# Fitting a minibinder to the recognition motif of small RNA degrading nuclease 1

An aspartate stands out on the helical face of the recognition motif of small RNA degrading nuclease 1, offering a negative charge beside a run of nonpolar side chains. This motif is our target, and an 87-residue minibinder meets it with a β-sheet. Nothing here is measured in a laboratory: every structure and outcome is a computed prediction.

Target: MRIISQGGKCDYPYESSTLFIDYMDGCVIKIVPSTGGCKGTKIATYSTEEKAIKAMEMLRERHTDNVFCREDIQYRAEIMLDDGLDIVREMMMKCEYFQFPKDDEVKV

Starting binder: PSKEERLKEYVKELIKEILREEGFDVDEEDVDFDFNYEAKPDYDSFDVIVSLGGEEIPFYVAVGKNRVIILMKHDNELKIYKLKNKQ

The aspartate, Asp72, initially contacts the binder's Lys40, Tyr43 and Tyr60. Every swap below is made in the binder, and each variant is compared with the baseline, the best design so far.

## Variant 1

If leucine 71 to serine and leucine 78 to valine are introduced, predicted binding weakens sharply, and the baseline stays.

Leu71, on strand 4, rests against the target's Arg76, Ala77 and Met80. Leu78, on strand 5, covers target Ala77, Met80, Leu81, Gly84 and Ile87. The variant has no reliable pose, plausibly because shortening both side chains, and making one polar, leaves this patch poorly covered.

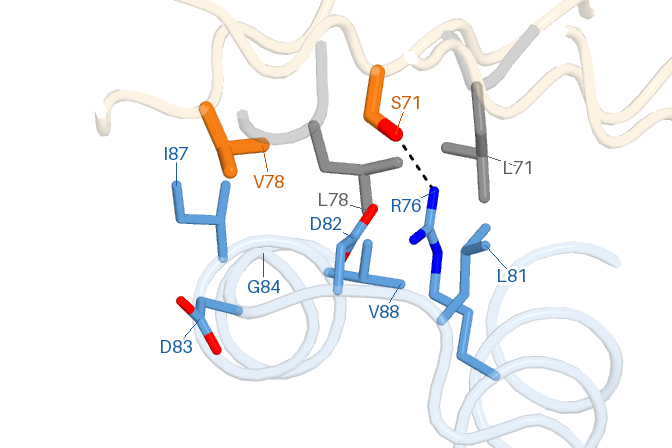
Leucine 78 to valine and leucine 71 to serine near target Arg76, Leu81 and Ile87, with old side chains gray, new ones orange and target residues blue. Here and below, any dashes link polar atoms that lie close in one sampled model; the text follows the consensus of the predictions, so the two can differ.

## Variant 2

For arginine 67 to asparagine with isoleucine 69 to phenylalanine, the prediction is no real difference in affinity. Neither is kept.

On strand 4, Asn67 trades a salt bridge to target Asp65 for a hydrogen bond. Phe69 retains contact with target Phe68 and Ile73 and adds Asp65, Cys69 and Met91. Wider packing may offset the lost charge pair.

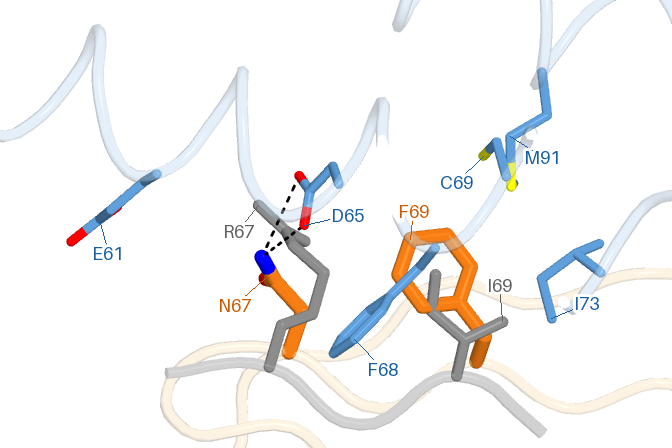
Isoleucine 69 to phenylalanine and arginine 67 to asparagine beside target Asp65, Phe68 and Ile73.

## Variant 3

The set of isoleucine 69 to phenylalanine, glutamate 77 to lysine and leucine 78 to valine is predicted to underperform the baseline and is dropped.

No dependable pose emerges. Phe69 is tolerated in variant 2, and Glu77 only grazes target Leu81. Suspicion therefore falls on Val78, which may be too short for the leucine's patch, though the charge reversal could also matter.

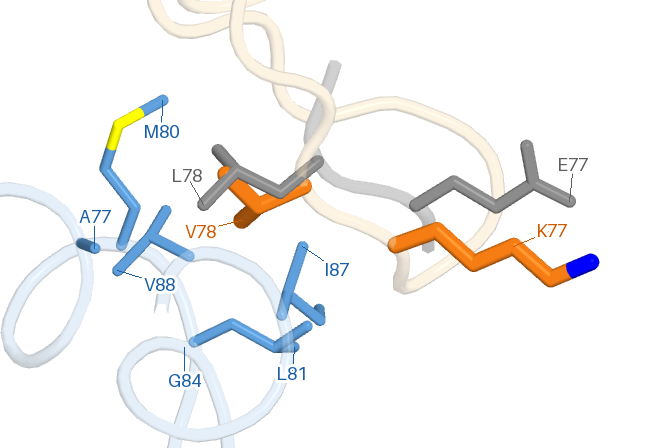
Leucine 78 to valine and glutamate 77 to lysine near target Met80, Leu81 and Ile87.

## Variant 4

Together, tyrosine 43 to tryptophan, leucine 71 to isoleucine and leucine 78 to tyrosine greatly destabilize the modelled complex, so the baseline stands.

Tyr43, on strand 2, lies against target Phe68 and hydrogen-bonds to Asp72 through a hydroxyl that tryptophan lacks. Ile71 branches closer to the backbone than leucine, and Tyr78 is bulkier. Any of these could spoil the fit, and there is no trustworthy pose to distinguish them.

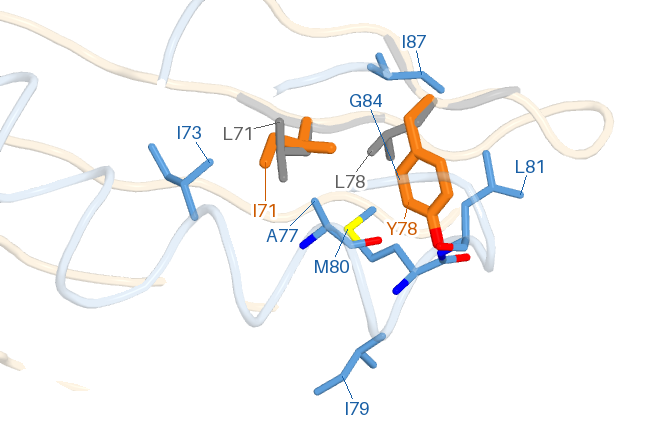
Leucine 78 to tyrosine and leucine 71 to isoleucine, overlaid on the earlier pose near target Ala77, Met80 and Ile87.

## Variant 5

If aspartate 42 to arginine, asparagine 66 to tyrosine and isoleucine 69 to phenylalanine are introduced, predicted binding improves. This becomes the baseline.

In the binder's loops, Arg42 replaces packing on target Val67 with a salt bridge to Glu71, and Tyr66 reaches target Glu61 where asparagine had no lasting contact. Phe69 spreads over target Asp65, Phe68, Cys69 and Ile73. A positive charge suits this acidic stretch, but the three swaps share the credit.

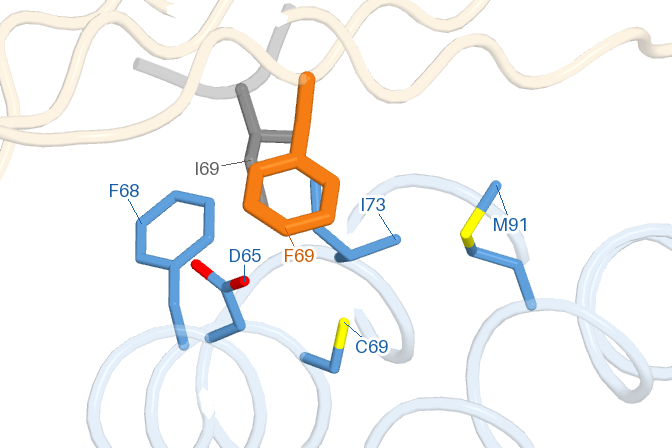
Isoleucine 69 to phenylalanine among target Asp65, Phe68, Cys69 and Ile73.

## Variant 6

For tyrosine 43 to valine, asparagine 76 to tryptophan and glutamate 77 to phenylalanine, the likely result is a large loss of predicted affinity. All are discarded.

Valine removes the ring that lay on target Phe68, while two bulky aromatics replace residues that merely brushed target Leu81. With no convincing pose, lost packing and new crowding both remain possible causes.

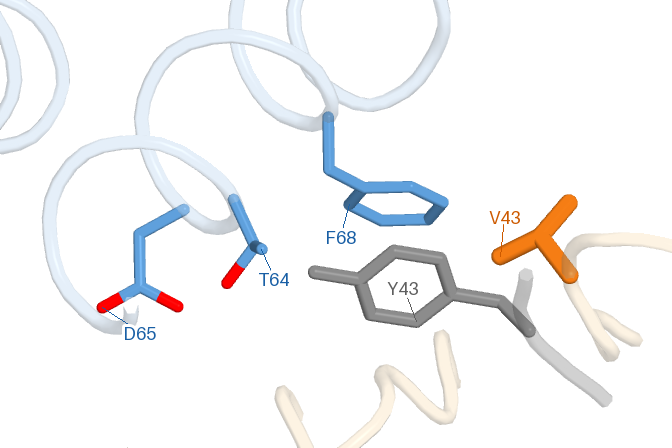
Tyrosine 43 to valine, overlaid on the earlier pose near target Thr64, Asp65 and Phe68.

## Variant 7

The pair tyrosine 60 to phenylalanine and phenylalanine 69 to threonine is predicted to fall far short of the baseline, which is retained.

Tyr60, on strand 3, hydrogen-bonds to target Asp72 and packs against Ile73 and Arg76. Phenylalanine cannot make that bond, and Thr69 offers little to replace the ring over target Cys69 and Ile73. Either loss could explain why no reliable pose is found.

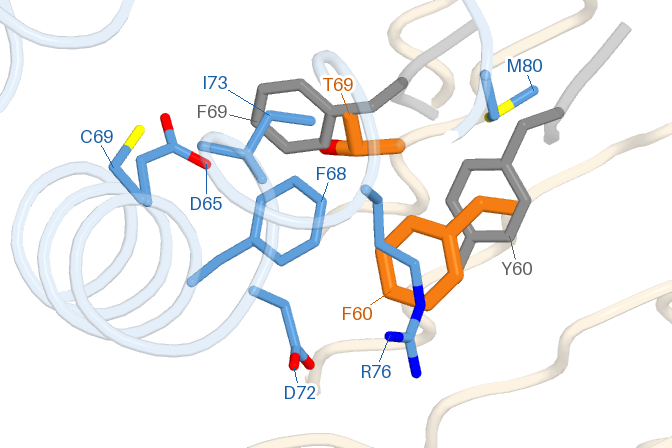
Tyrosine 60 to phenylalanine and phenylalanine 69 to threonine near target Cys69, Asp72 and Ile73.

## Variant 8

Isoleucine 49 to threonine with isoleucine 80 to alanine leaves the modelled complex about as stable as before. The baseline is unchanged.

Position 49, on strand 2, has no persistent target contact in either form. On strand 5, Ala80 only skims target Val88 and Met91, where isoleucine packed. That packing seems to contribute little.

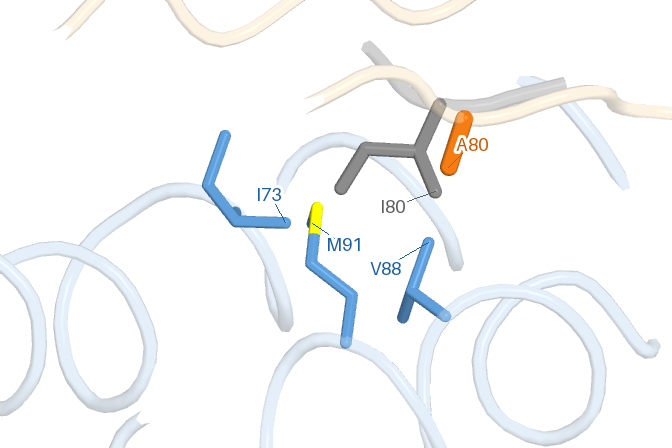
Isoleucine 80 to alanine opposite target Ile73, Val88 and Met91.

## Variant 9

If alanine 62 to histidine, arginine 67 to histidine and aspartate 75 to lysine are introduced, binding is expected to improve. All three are carried forward.

On strand 3, Ala62 touched only target Phe68, whereas His62 packs against Cys69, Asp72 and Ile73 and hydrogen-bonds to Asp72. His67 gives up salt bridges to target Glu61 and Asp65, but the binder's Arg42 leaves Glu71 to take them over. Lys75 makes no steady contact. His62, combining a ring with a hydrogen-bond donor, is a plausible but unisolated source of the gain.

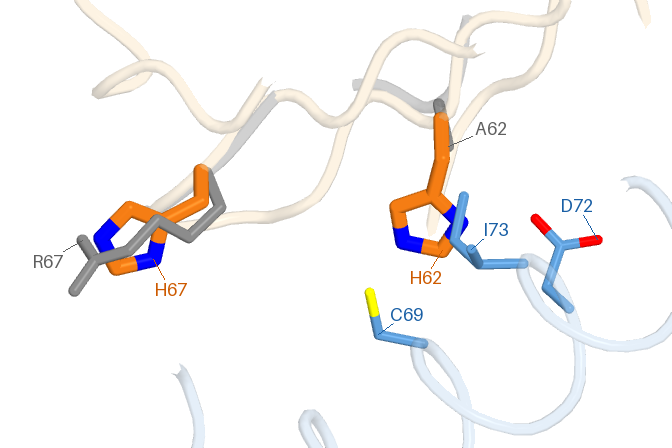
Alanine 62 to histidine and arginine 67 to histidine, with the old binder overlaid on the new pose near target Cys69, Asp72 and Ile73.

## Variant 10

For glutamate 38 to arginine, phenylalanine 69 to aspartate and glutamate 77 to serine, the prediction is a steep loss of affinity. None is kept.

The two glutamates hardly touch the target, but Phe69 now lies on its Cys69, Ile73 and Met92. Burying a carboxylate there would be costly, which may explain the lack of a credible pose.

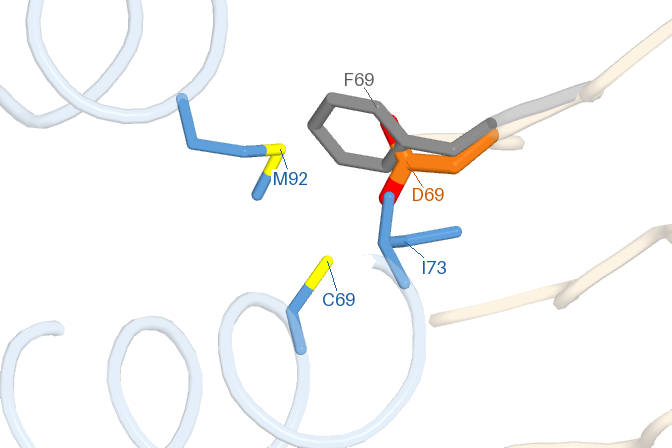
Phenylalanine 69 to aspartate, overlaid on the earlier pose near target Cys69, Ile73 and Met92.

## Variant 11

The pair lysine 82 to histidine and leucine 83 to phenylalanine is predicted to outperform the baseline and replaces it.

On strand 5, Lys82 touched target Cys95 and hydrogen-bonded to its backbone. His82 loses the bond but packs on both Met91 and Cys95, nonpolar partners that may suit a ring. Position 83 has no steady target contact before or after. Elsewhere, the binder's Tyr43 regains target Phe68 and its Lys65 makes a backbone hydrogen bond to target Asp65, so the benefit may be partly indirect.

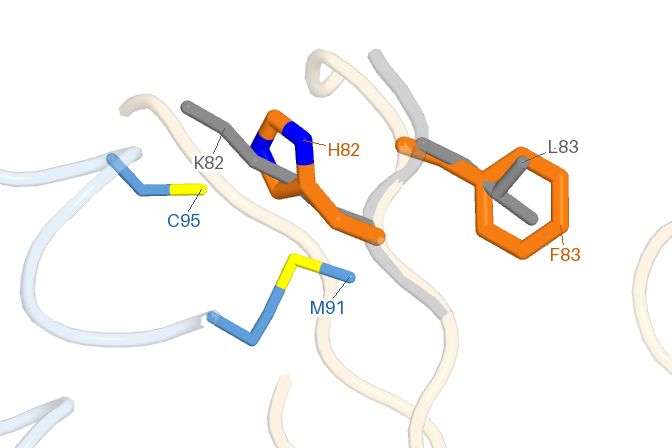
Lysine 82 to histidine and leucine 83 to phenylalanine, shown with target Met91 and Cys95.

## Variant 12

Histidine 67 to aspartate with leucine 71 to phenylalanine destabilizes the modelled complex. The baseline stays.

His67 has by now settled against target Cys69, with a hydrogen bond to Asn66. Asp67 instead pairs with target Arg62 but sits near the like charge of Asp65. Phe71 keeps the leucine's contacts and adds target Val88, yet the binder's Tyr43, Tyr60 and Leu78 each lose a contact. Repulsion or crowding may outweigh the additions.

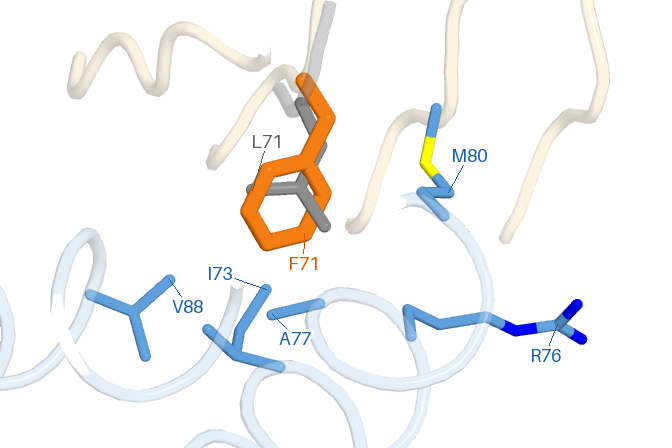
Leucine 71 to phenylalanine among target Ile73, Arg76, Ala77, Met80 and Val88.

## Variant 13

If tyrosine 66 to alanine and leucine 78 to alanine are introduced, predicted binding weakens, and both are set aside.

Tyr66 lay across target Glu61, Arg62 and Asp65, while alanine only grazes Arg62. Ala78 keeps target Leu81 but loses Ala77, Met80, Gly84 and Ile87. Less surface is covered at both ends of the site, which probably accounts for the decline.

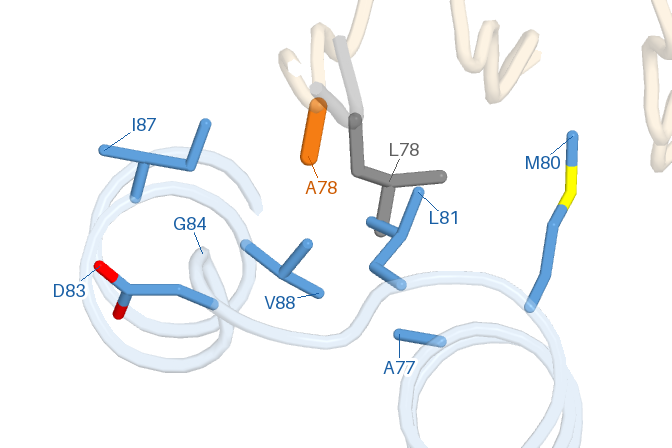
Leucine 78 to alanine facing target Ala77, Met80, Leu81 and Ile87.

## Variant 14

For glutamate 38 to tyrosine with arginine 42 to asparagine, predicted affinity is essentially unchanged, as is the baseline.

Tyr38, on strand 1, finds no steady partner. Asn42 still touches target Phe68 but loses Thr64 and the salt bridge to Glu61. The binder's Lys65 and Tyr66 form new polar contacts with Glu61, perhaps compensating.

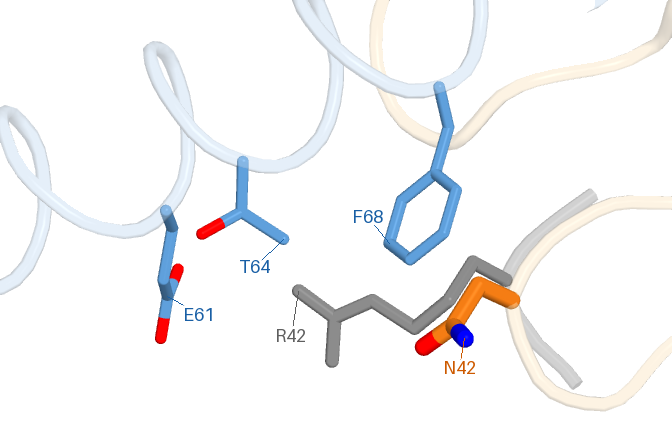
Arginine 42 to asparagine near target Glu61, Thr64 and Phe68.

## Variant 15

The set of arginine 42 to aspartate, histidine 62 to valine and tyrosine 66 to aspartate is predicted to trail the baseline badly and is dropped.

Asp42 loses the bridge to target Glu61, and Val62 keeps target Cys69 and Ile73 but loses the hydrogen bond to Asp72. Asp66 gains a bridge to target Arg62 while approaching Asp65. Adding two carboxylates near an acidic surface probably compounds the lost bonds.

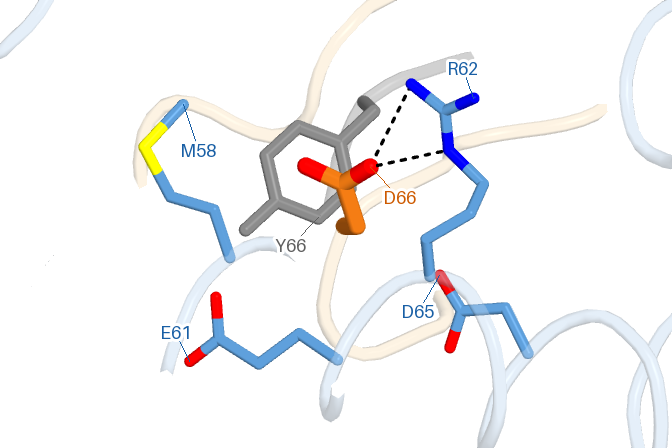
Tyrosine 66 to aspartate near target Glu61, Arg62 and Asp65.

## Variant 16

Tyrosine 43 to tryptophan with leucine 71 to tryptophan strongly destabilizes the modelled complex. Neither is adopted.

Tyr43 again surrenders the hydroxyl that bonds to target Asp72, and a large indole must fit where leucine met target Ile73, Arg76, Ala77 and Met80. No reliable pose results, suggesting that at least one site cannot take the bulk.

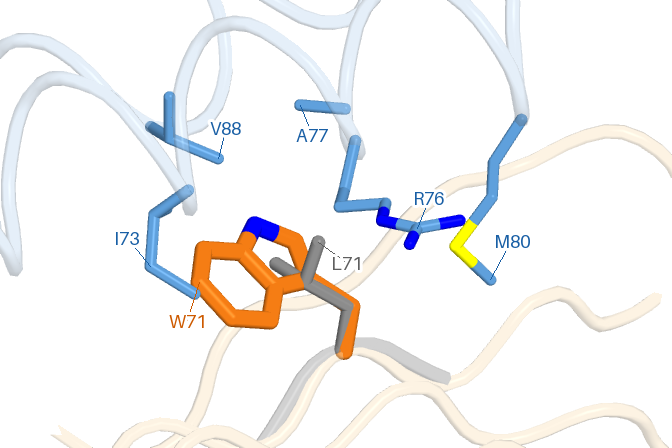
Leucine 71 to tryptophan, overlaid on the earlier pose near target Ile73, Arg76 and Met80.

## Variant 17

If arginine 42 to glutamine and isoleucine 80 to leucine are introduced, predicted binding stays about the same, and the baseline holds.

The binder's Lys65 again takes over the bridge to target Glu61. Leu80 adds target Ile73 and Met92 to its contacts, but the binder's Phe69 and His82 lose Met91. Packing appears to be redistributed without net gain.

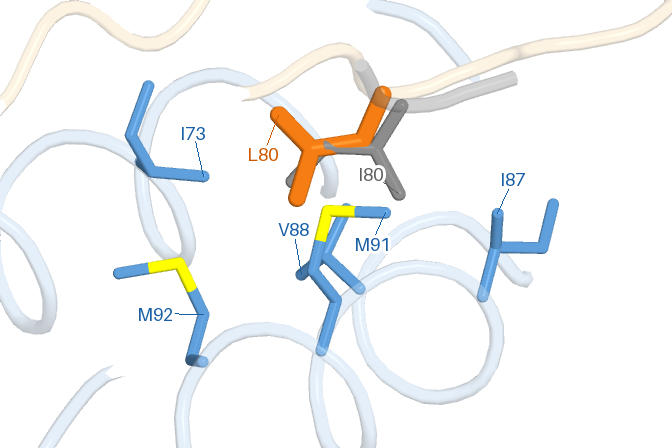
Isoleucine 80 to leucine among target Ile73, Val88, Met91 and Met92.

## The resulting design

The best design is variant 11, which also carries the swaps of variants 5 and 9. It is predicted to bind far better than the starting binder, with a confidently modelled interface.

Final binder: PSKEERLKEYVKELIKEILREEGFDVDEEDVDFDFNYEAKPRYDSFDVIVSLGGEEIPFYVHVGKYHVFILMKHKNELKIYHFKNKQ

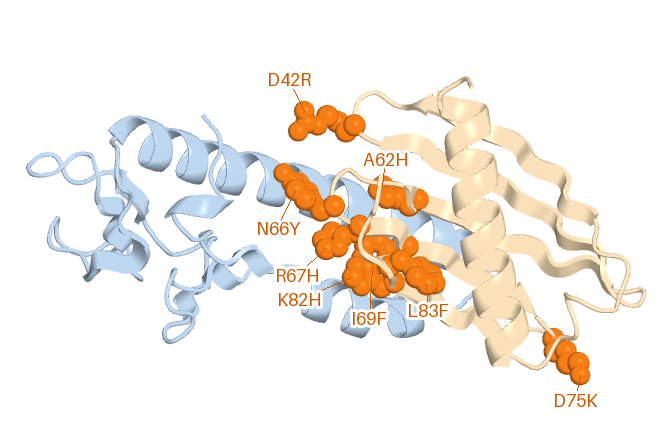
The whole final complex, with the target pale blue, the binder pale orange and side chains that differ from the start as orange spheres.

## What this target wants

Because swaps come in groups, these preferences are inferences. The predictions favor surrounding target Asp72 with rings that donate hydrogen bonds: the binder's Tyr43, Tyr60 and His62. They also favor broad nonpolar cover, with the binder's Phe69 over target Cys69, Ile73 and Met91, and leucines at 71 and 78 around target Ala77 and Met80. Every variant that alters either leucine fares worse, whether the replacement is smaller, larger or differently branched.

At the edges, the favored design places Tyr66 across target Glu61, Arg62 and Asp65, and His82 against target Met91 and Cys95. Binder position 42 accepts arginine or a neutral amide, and position 80 tolerates alanine, leucine or isoleucine.

The predictions argue against small polar or charged side chains at binder position 69, replacing the tyrosines that reach target Asp72, and adding carboxylates near target Asp65, even when they gain a salt bridge to its Arg62.